Supplementary Note: Sequential edits to a 71-residue minibinder against a pyruvate formate-lyase-activating enzyme

The target is a pyruvate formate-lyase-activating enzyme from Bacteroidota, and the sequence shown may be one domain of it. Enzymes of this family are radical SAM proteins, which use an iron-sulfur cluster held by cysteines to install a radical on their partner enzyme.

Target sequence: MSPTENKLIVHSIESFGTHDGPGIRLVVFLQGCNLQCKYCQNADTIALKGGASTEIESLIKRAINMKTYFGDDGGVTVSGGEPMLQSKALIPFFETLKTEGIHTNIDTNGLIRTPEAKHLISELADLVMFDVKATTEEGFKSITGAKGLGRLLENIQLREQSKKPYWLRYVLVPDYTDSDESLSWLIETFSGNKYLEKFEILPYHKLGIYKWESLGMDYQFKEVEENTPEQIERAFEMLKPHFKDVIVK

The site considered here includes the cysteine-bearing loop (Gln31 to Cys40), nonpolar residues such as Ile9, Leu48, Ile112, Trp212 and Met217, and a basic group made up of Lys88, Arg113, Lys141, Lys147 and Arg151. The binder is a small helical protein.

Starting binder sequence: MALSKIRKLLKKYLFKANDETIDGQLDEIEDYIDKYEEALKYVDDIFGDNEELMEKIKEVLEEYKKEKESQ

A model of the two together, with the target as the first chain:
Amino acid sequence: MSPTENKLIVHSIESFGTHDGPGIRLVVFLQGCNLQCKYCQNADTIALKGGASTEIESLIKRAINMKTYFGDDGGVTVSGGEPMLQSKALIPFFETLKTEGIHTNIDTNGLIRTPEAKHLISELADLVMFDVKATTEEGFKSITGAKGLGRLLENIQLREQSKKPYWLRYVLVPDYTDSDESLSWLIETFSGNKYLEKFEILPYHKLGIYKWESLGMDYQFKEVEENTPEQIERAFEMLKPHFKDVIVK
Amino acid sequence: MALSKIRKLLKKYLFKANDETIDGQLDEIEDYIDKYEEALKYVDDIFGDNEELMEKIKEVLEEYKKEKESQ
Repeated sequence: MSPTENKLIVHSIESFGTHDGPGIRLVVFLQGCNLQCKYCQNADTIALKGGASTEIESLIKRAINMKTYFGDDGGVTVSGGEPMLQSKALIPFFETLKTEGIHTNIDTNGLIRTPEAKHLISELADLVMFDVKATTEEGFKSITGAKGLGRLLENIQLREQSKKPYWLRYVLVPDYTDSDESLSWLIETFSGNKYLEKFEILPYHKLGIYKWESLGMDYQFKEVEENTPEQIERAFEMLKPHFKDVIVK
Repeated sequence: MALSKIRKLLKKYLFKANDETIDGQLDEIEDYIDKYEEALKYVDDIFGDNEELMEKIKEVLEEYKKEKESQ
């Protein structure tokens, strides 16, 4: 990767995304992830399927051509597997986007601590969206295969201390992340954070199973049922009073 | 030698990465391969959350360092 700081390995692009940050966005899904989350809804974006080496200049031109559609709230989101695996190329990409007045957002699991990832988190991203996978290291490892909560908290704290906006995303998984203890931990840990602008509750759903199966991959959460409306409502009502903006996606 | 061993580890533990993504990580590691402490820090910053992978890459880097010192 280092010889091609002018290229990103792109799995796919969504030209008018409405689900990955504010407004209408050009969403660039990068190939590869350092985690295999048991509930991953983007298995096909992180699977062994190919990606395309893509010049950042061509992505920049595409974003510039879309500026009128971004309006006041939109811009570019980088997502996919884990974008921070490609953080060296993201720096000049975001630097140029910012010079063009285009809002920059990165959707990250927050575990990578390289100087480049920290620079993106603290300076270059106008918005960061962090995935909080679990509320204990044991839960984090159970869901992701790796201990990483401490690394995630370090990067969230870096963002908070930088006085720049960020969102948290939390997948509500029955029996894994939906306990009162887990939700209380989220409140105790994050409710005092001044720059946390939005908390997205993502109910667990089985829609991704066929993607895993079509790729020949074992979906380990087959026995986990989807949330009931009552479980979703309880989580929402419990979190809503403590954060600036809580939504259910 | 060392890079070839690390490539096999990355294919195993970065399971969902394509060959280009793996090659990108190898290029980064290669830039530091002769400076054990820098290589180790780079790998830890990215893969330290995966204890098994980290330990195996650390073993490869230590072996390479010993080979270089014996030449």

All structures and binding effects described here are computed, not measured, and experiments could disagree with them. The model does not settle on a reliable way of docking the starting design, so its contacts cannot be stated. Each candidate is compared with the parent sequence, meaning the best design up to that point.

The first candidate carries the edit Asp44Ser, in helix 3 of the binder. What Asp44 touches in the parent sequence is unresolved. After Asp44Ser, the predicted affinity for the target is lower, and the parent sequence is retained. The new complex is no better resolved, so contacts cannot explain the result. Serine is neutral, and losing a negative charge opposite a site rich in arginine and lysine is a plausible cause.

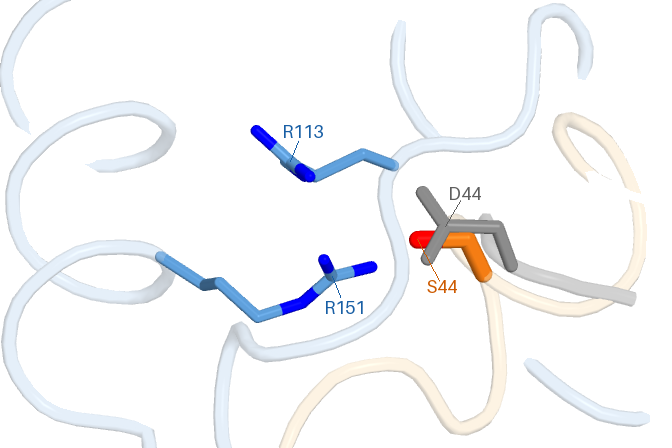
Close-up of Asp44Ser with target residues Arg113 and Arg151 drawn; the old side chain is gray, the new one orange and the target's residues blue. In every panel, a dashed line is a polar contact in that particular model; the text counts only contacts that most of the models share.

The next candidate combines Glu20Asp and Asp31Ser in helix 2 with Asp45Lys in helix 3. The contacts of all three original residues are unknown. Predicted affinity for the triple variant goes down, and the edits are dropped. Again no dependable pose emerges. Asp45Lys reverses a charge facing a basic site, which may contribute, but the three effects cannot be separated.

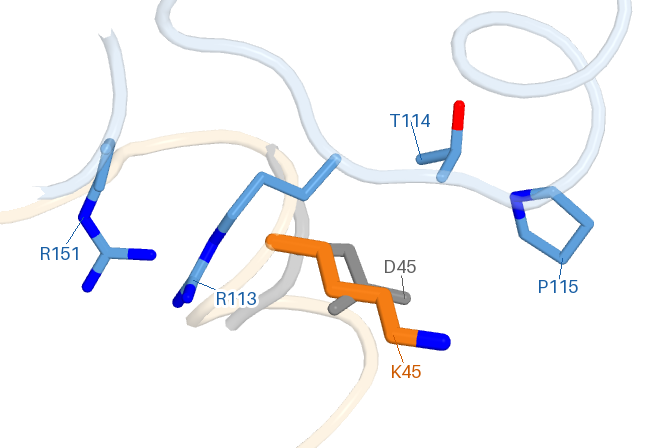
Close-up of Asp45Lys, with target residues Arg113, Thr114, Pro115 and Arg151 drawn.

Ile46His replaces a nonpolar side chain in helix 3 with a polar aromatic one. The partners of Ile46 are not yet defined. Versus the parent sequence, the Ile46His variant is probably the weaker binder, and Ile46 stays. The pose remains uncertain; the likely reason is that histidine is a poorer match for nonpolar surroundings.

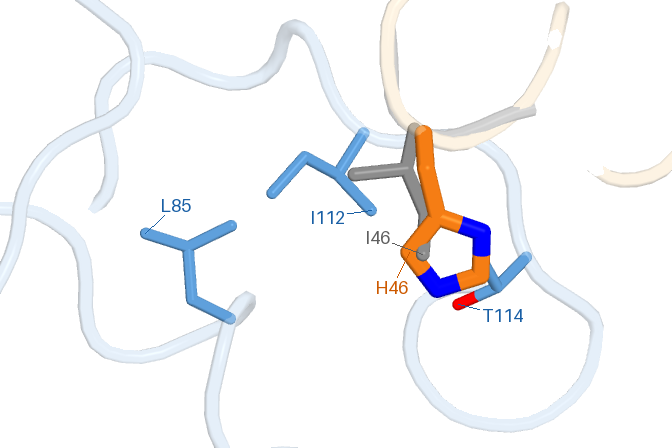
Close-up of Ile46His, with target residues Leu85, Ile112 and Thr114 drawn.

Asp27Asn removes a charge from helix 2 while keeping the side chain's size. The role of Asp27 in the parent sequence is also unresolved. Asp27Asn is predicted to be neutral for binding the target, and it is not carried forward. This time the complex is resolved: the Asn27 side chain hydrogen-bonds to the backbone of the target's Met1 and lies against Met1 and Ser2. These contacts bring no predicted gain.

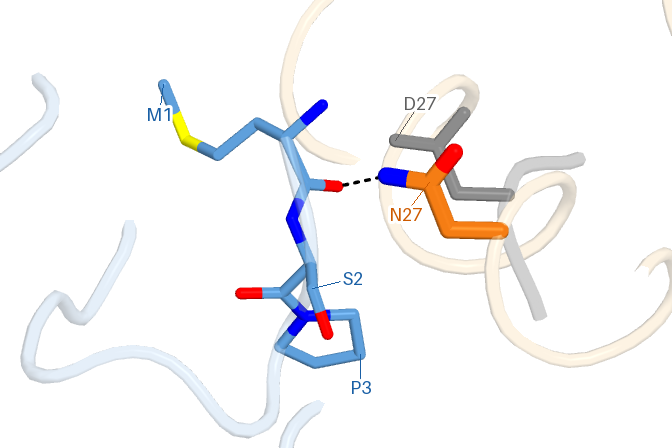
Close-up of Asp27Asn, with target residues Met1, Ser2 and Pro3 drawn.

Another triple candidate joins Gln25Met and Asp27Val in helix 2 to Asp45Pro in helix 3. No reliable contacts are available for the original residues. After these edits, the predicted affinity for the target is lower, and the parent sequence stands. The new contacts are equally unclear. Proline tends to disrupt helices, so Asp45Pro is a reasonable suspect, although nothing isolates it from the other two edits.

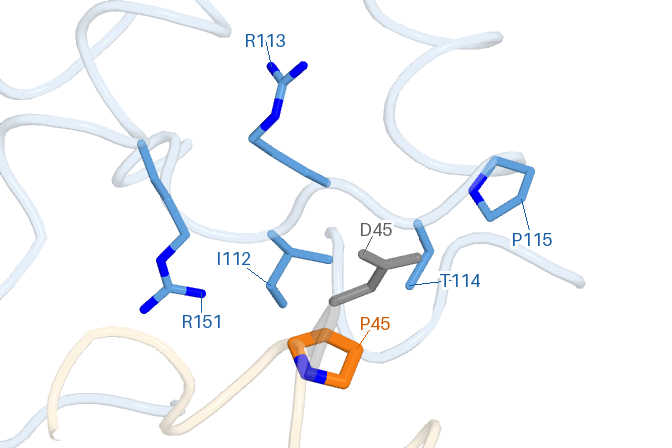
Close-up of Asp45Pro, with target residues Ile112, Arg113, Thr114, Pro115 and Arg151 drawn.

Asn50Leu places a nonpolar side chain in the loop between helices 3 and 4. What Asn50 does in the parent sequence is unknown. Predicted affinity for the Asn50Leu variant goes down, and the edit is rejected. No trustworthy contacts appear, and the result is left unexplained.

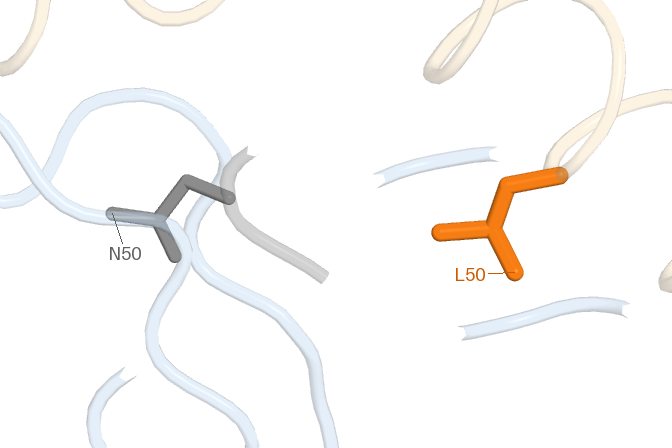
Close-up of Asn50Leu, with the old binder laid onto the new pose; no target residue is close enough to be drawn.

Thr21Val, in helix 2, exchanges a hydroxyl group for a methyl group at nearly constant size. The contacts of Thr21 are not resolved. Versus the parent sequence, the Thr21Val variant is probably the stronger binder, and Val21 is carried forward. The complex is now defined, with Val21 against the target's Ile9 and Gln31. A nonpolar side chain suits Ile9, which probably helps.

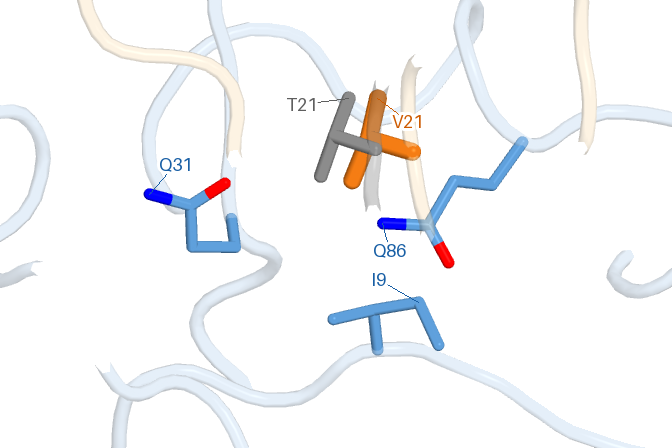
Close-up of Thr21Val, with target residues Ile9, Gln31 and Gln86 drawn.

From this new parent sequence, one candidate combines Lys16Met in the loop after helix 1, Glu20Met in helix 2 and Glu51Tyr in helix 4. Lys16 hydrogen-bonds through its backbone to the target's Gln31 and lies against the target's Ile46 and Ala47; Glu20 touches Ile9, and Glu51 touches Lys147. Together the edits are predicted to be neutral for binding the target, and none is kept. Met16 retains the Gln31 bond and Ala47, Met20 still meets Ile9, and Tyr51 has no lasting target contact. The binder's Phe15 also loses a backbone bond to Cys33 and its contact with the target's Ile46. Any compensating gain is not visible in the contacts.

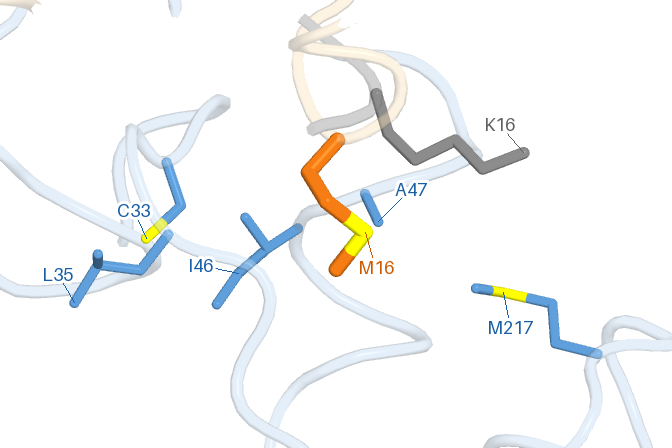
Close-up of Lys16Met, with target residues Cys33, Leu35, Ile46, Ala47 and Met217 drawn.

Asp49Gly removes a side chain from the loop between helices 3 and 4, where Asp49 rests against the target's Leu111 and Ala146. After Asp49Gly, the predicted affinity for the target is much higher, and Gly49 joins the parent sequence. Gly49 forms a backbone-to-backbone hydrogen bond with Lys147. Glycine's small size and flexibility may let this loop fit more comfortably against the target.

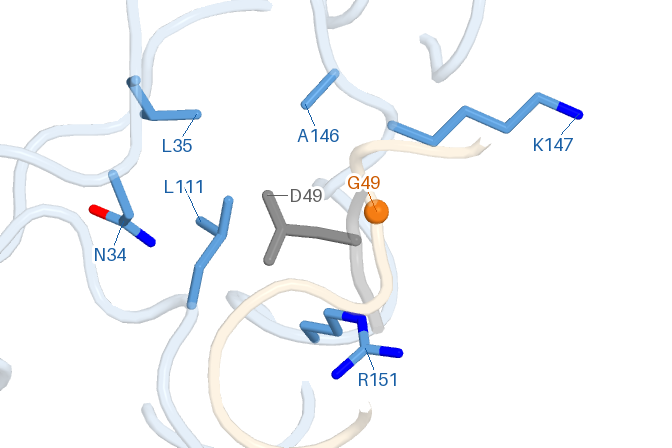
Close-up of Asp49Gly, with target residues Asn34, Leu35, Leu111, Ala146, Lys147 and Arg151 drawn.

Glu28Asp shortens an acidic side chain in helix 2. Glu28 makes a salt bridge with the target's Lys88 and lies against it. Predicted affinity for the Glu28Asp variant stays about the same, and Glu28 is retained. Asp28 keeps both interactions, consistent with the preserved charge.

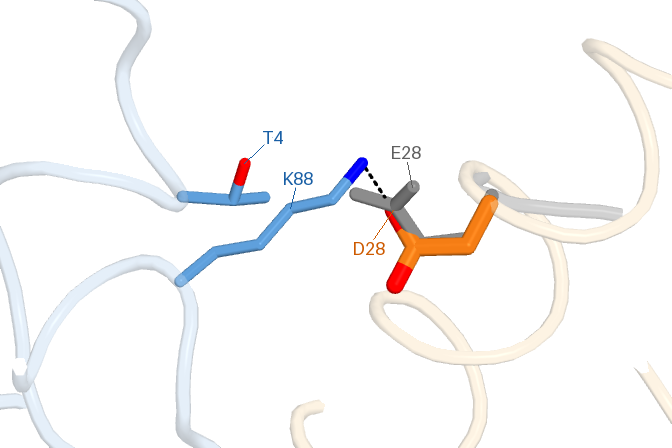
Close-up of Glu28Asp, with target residues Thr4 and Lys88 drawn.

Gln25Ile, also in helix 2, replaces a side chain that hydrogen-bonds to the backbone of the target's Leu85. Versus the parent sequence, the Gln25Ile variant is probably an equally good binder, so Gln25 remains. Ile25 cannot make a side-chain hydrogen bond and only grazes Leu85. The lost bond therefore seems to matter little here.

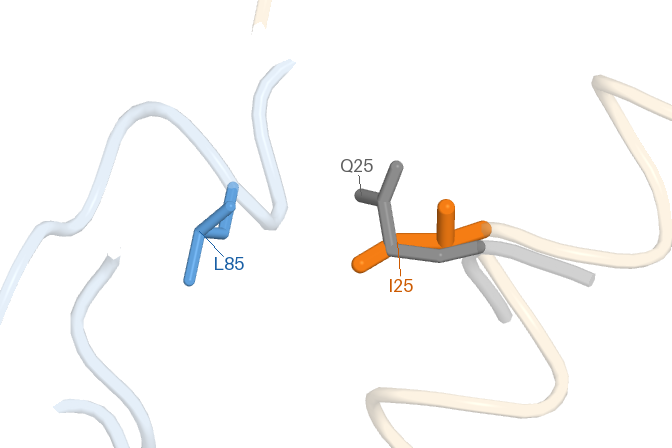
Close-up of Gln25Ile, with target residue Leu85 drawn.

Lys16Arg keeps a positive charge in the loop after helix 1. In this parent sequence, Lys16 bonds through its backbone to Gln31 and lies against Leu48 of the target. Lys16Arg alone is predicted to be neutral for binding, and it is not adopted. Arg16 gives up those contacts and instead meets the target's Gln36, Ile46 and Trp212, an exchange that may roughly balance.

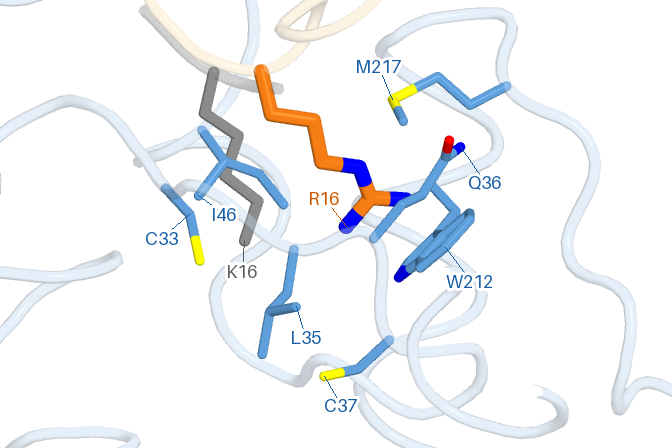
Close-up of Lys16Arg, with target residues Cys33, Leu35, Gln36, Cys37, Ile46, Trp212 and Met217 drawn.

A further candidate joins Glu28His in helix 2, Asp44Gln in helix 3 and Gly49Asp, which restores the original loop residue. Glu28 pairs with Lys88; Asp44 forms salt bridges with Arg113 and Arg151 and a backbone hydrogen bond to Arg151; Gly49 bonds to Lys147 through its backbone. After the three edits, the predicted affinity for the target is lower, and all are discarded. His28 hydrogen-bonds to Lys88 and lies against it, Gln44 keeps only the backbone bond, and Asp49 keeps the backbone bond to Lys147. Elsewhere, Glu51 loses its salt bridges with Lys141 and Lys147. The loss of charge pairing probably contributes, but the edits cannot be ranked.

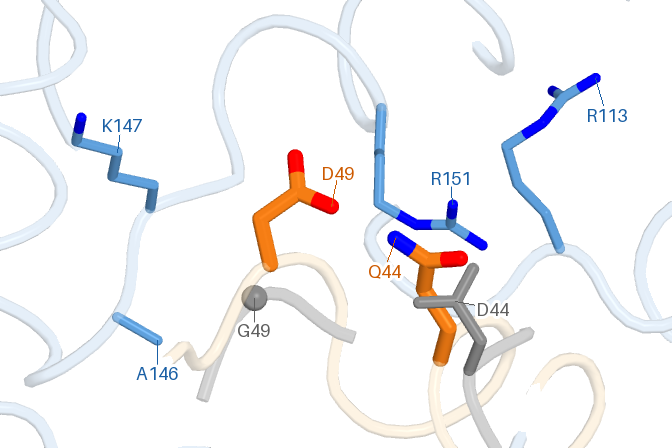
Close-up of Gly49Asp and Asp44Gln, with target residues Arg113, Ala146, Lys147 and Arg151 drawn.

The next triple candidate contains Lys16Met, Asp45Glu and Gly48Asp. Lys16 has its Gln31 and Leu48 contacts, Asp45 forms a backbone-to-backbone bond with Arg113 and lies against Arg113 and Thr114, and Gly48 is only marginally near Arg151. Predicted affinity for this variant goes down sharply, and the parent sequence is unchanged. Met16 shifts to a backbone bond with Gly32 and contacts with Ile46, Ala47 and Leu215 of the target, while Glu45 preserves the contacts of Asp45. Asp48 gains salt bridges with Arg113 and Arg151, but Asp44 loses its salt bridge and backbone bond to Arg151. Two acids may be competing for the same arginine, though this hardly accounts for so large a drop.

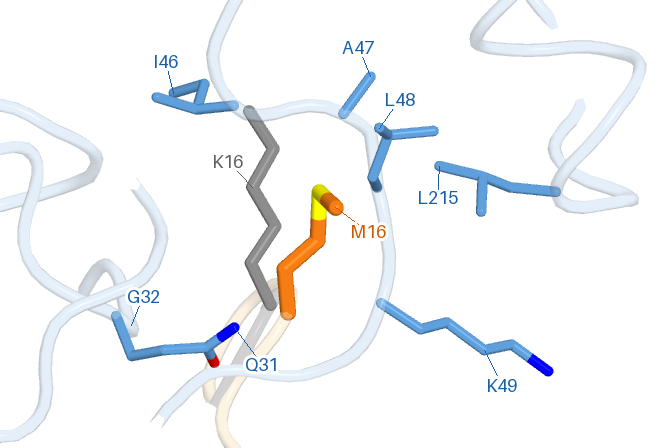
Close-up of Lys16Met, with target residues Gln31, Gly32, Ile46, Ala47, Leu48, Lys49 and Leu215 drawn.

Lys16Arg returns alongside Glu28His and Asp31Glu, the latter two in helix 2. Lys16 and Glu28 have the contacts already described, and Asp31 has no steady one. Versus the parent sequence, the combined variant is probably the stronger binder, and all three edits are carried forward. Arg16 keeps the backbone bond to Gln31 and reaches Cys40, Leu48 and Trp212; His28 still lies against Lys88; Glu31 forms a salt bridge with Lys88. Tyr13 also gains a backbone bond to Gln36. The longer Glu31 may take over the charge pairing that Glu28 gives up. Arginine alone is predicted neutral, so the gain seems to depend on the other edits or on the combination.

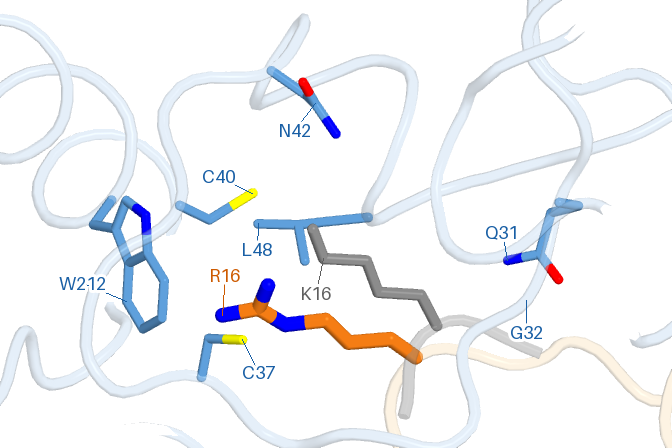
Close-up of Lys16Arg, with target residues Gln31, Gly32, Cys37, Cys40, Asn42, Leu48 and Trp212 drawn.

Ile46Phe enlarges the nonpolar side chain in helix 3 that lies against the target's Ile112 and Thr114. Ile46Phe is likely, relative to the parent sequence, detrimental to binding the target, and Ile46 is retained. Phe46 keeps both contacts and adds Leu85; Arg16 gains contacts with the target's Ile46 and Met217, and Asp45 gains a backbone bond to Arg151, but Tyr13 loses its bond to Gln36. Phenylalanine's bulk may disturb the fit, since added contacts do not translate into a predicted gain.

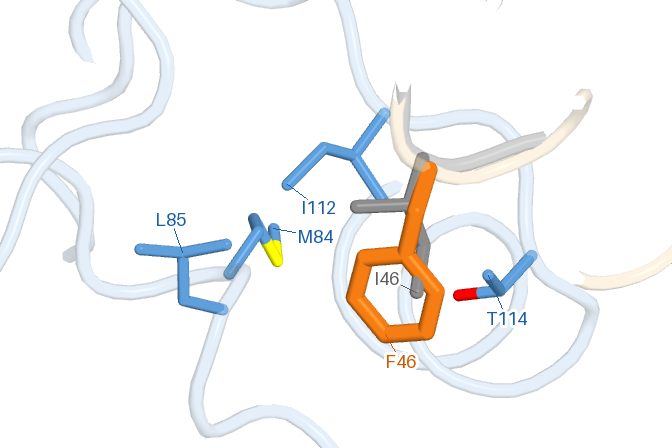
Close-up of Ile46Phe, with target residues Met84, Leu85, Ile112 and Thr114 drawn.

The best design overall is therefore the one carrying Lys16Arg, Thr21Val, Glu28His, Asp31Glu and Asp49Gly. Its predicted affinity is far higher than that of the starting design, and its modelled interface is well defined.

Final binder sequence: MALSKIRKLLKKYLFRANDEVIDGQLDHIEEYIDKYEEALKYVDDIFGGNEELMEKIKEVLEEYKKEKESQ

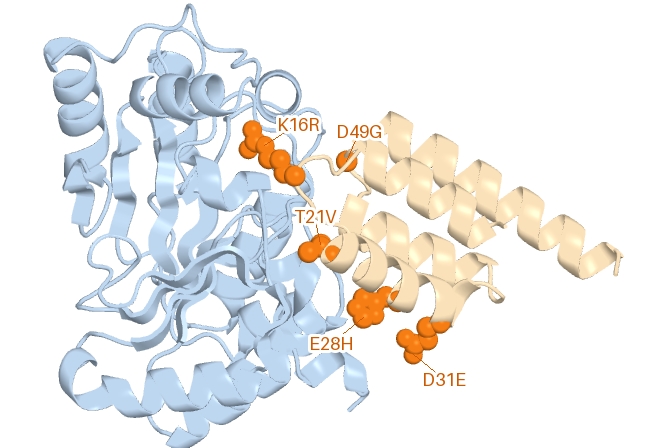
The whole final complex, with the target pale blue, the binder pale orange, and the side chains that differ from the start shown as orange spheres.

Taken together, the predictions favor a binder that meets this target's basic patches with well-placed acids and its nonpolar patches with compact aliphatic side chains. At position 44, aspartate pairs with Arg113 and Arg151; serine alone is unfavorable, and glutamine appears only in a weaker combination. Asp45 is best left in place, although its replacements were tested only within groups. Position 46 favors isoleucine against Ile112 and Thr114, with both histidine and phenylalanine predicted to be worse. Position 21 favors valine beside Ile9. Position 49 favors glycine, and adding an acid at neighboring position 48 carries a risk, though that edit was never isolated. Near Lys88, an acid at position 28 or 31 can supply the charge pairing, and the best design uses Glu31 with His28. Arg16 belongs to the best combination but shows no predicted benefit alone. Position 25 tolerates isoleucine, and position 27 tolerates asparagine. Asn50 is better kept than replaced by leucine, for reasons the contacts do not reveal. More contacts, or more salt bridges, do not by themselves predict a better binder here.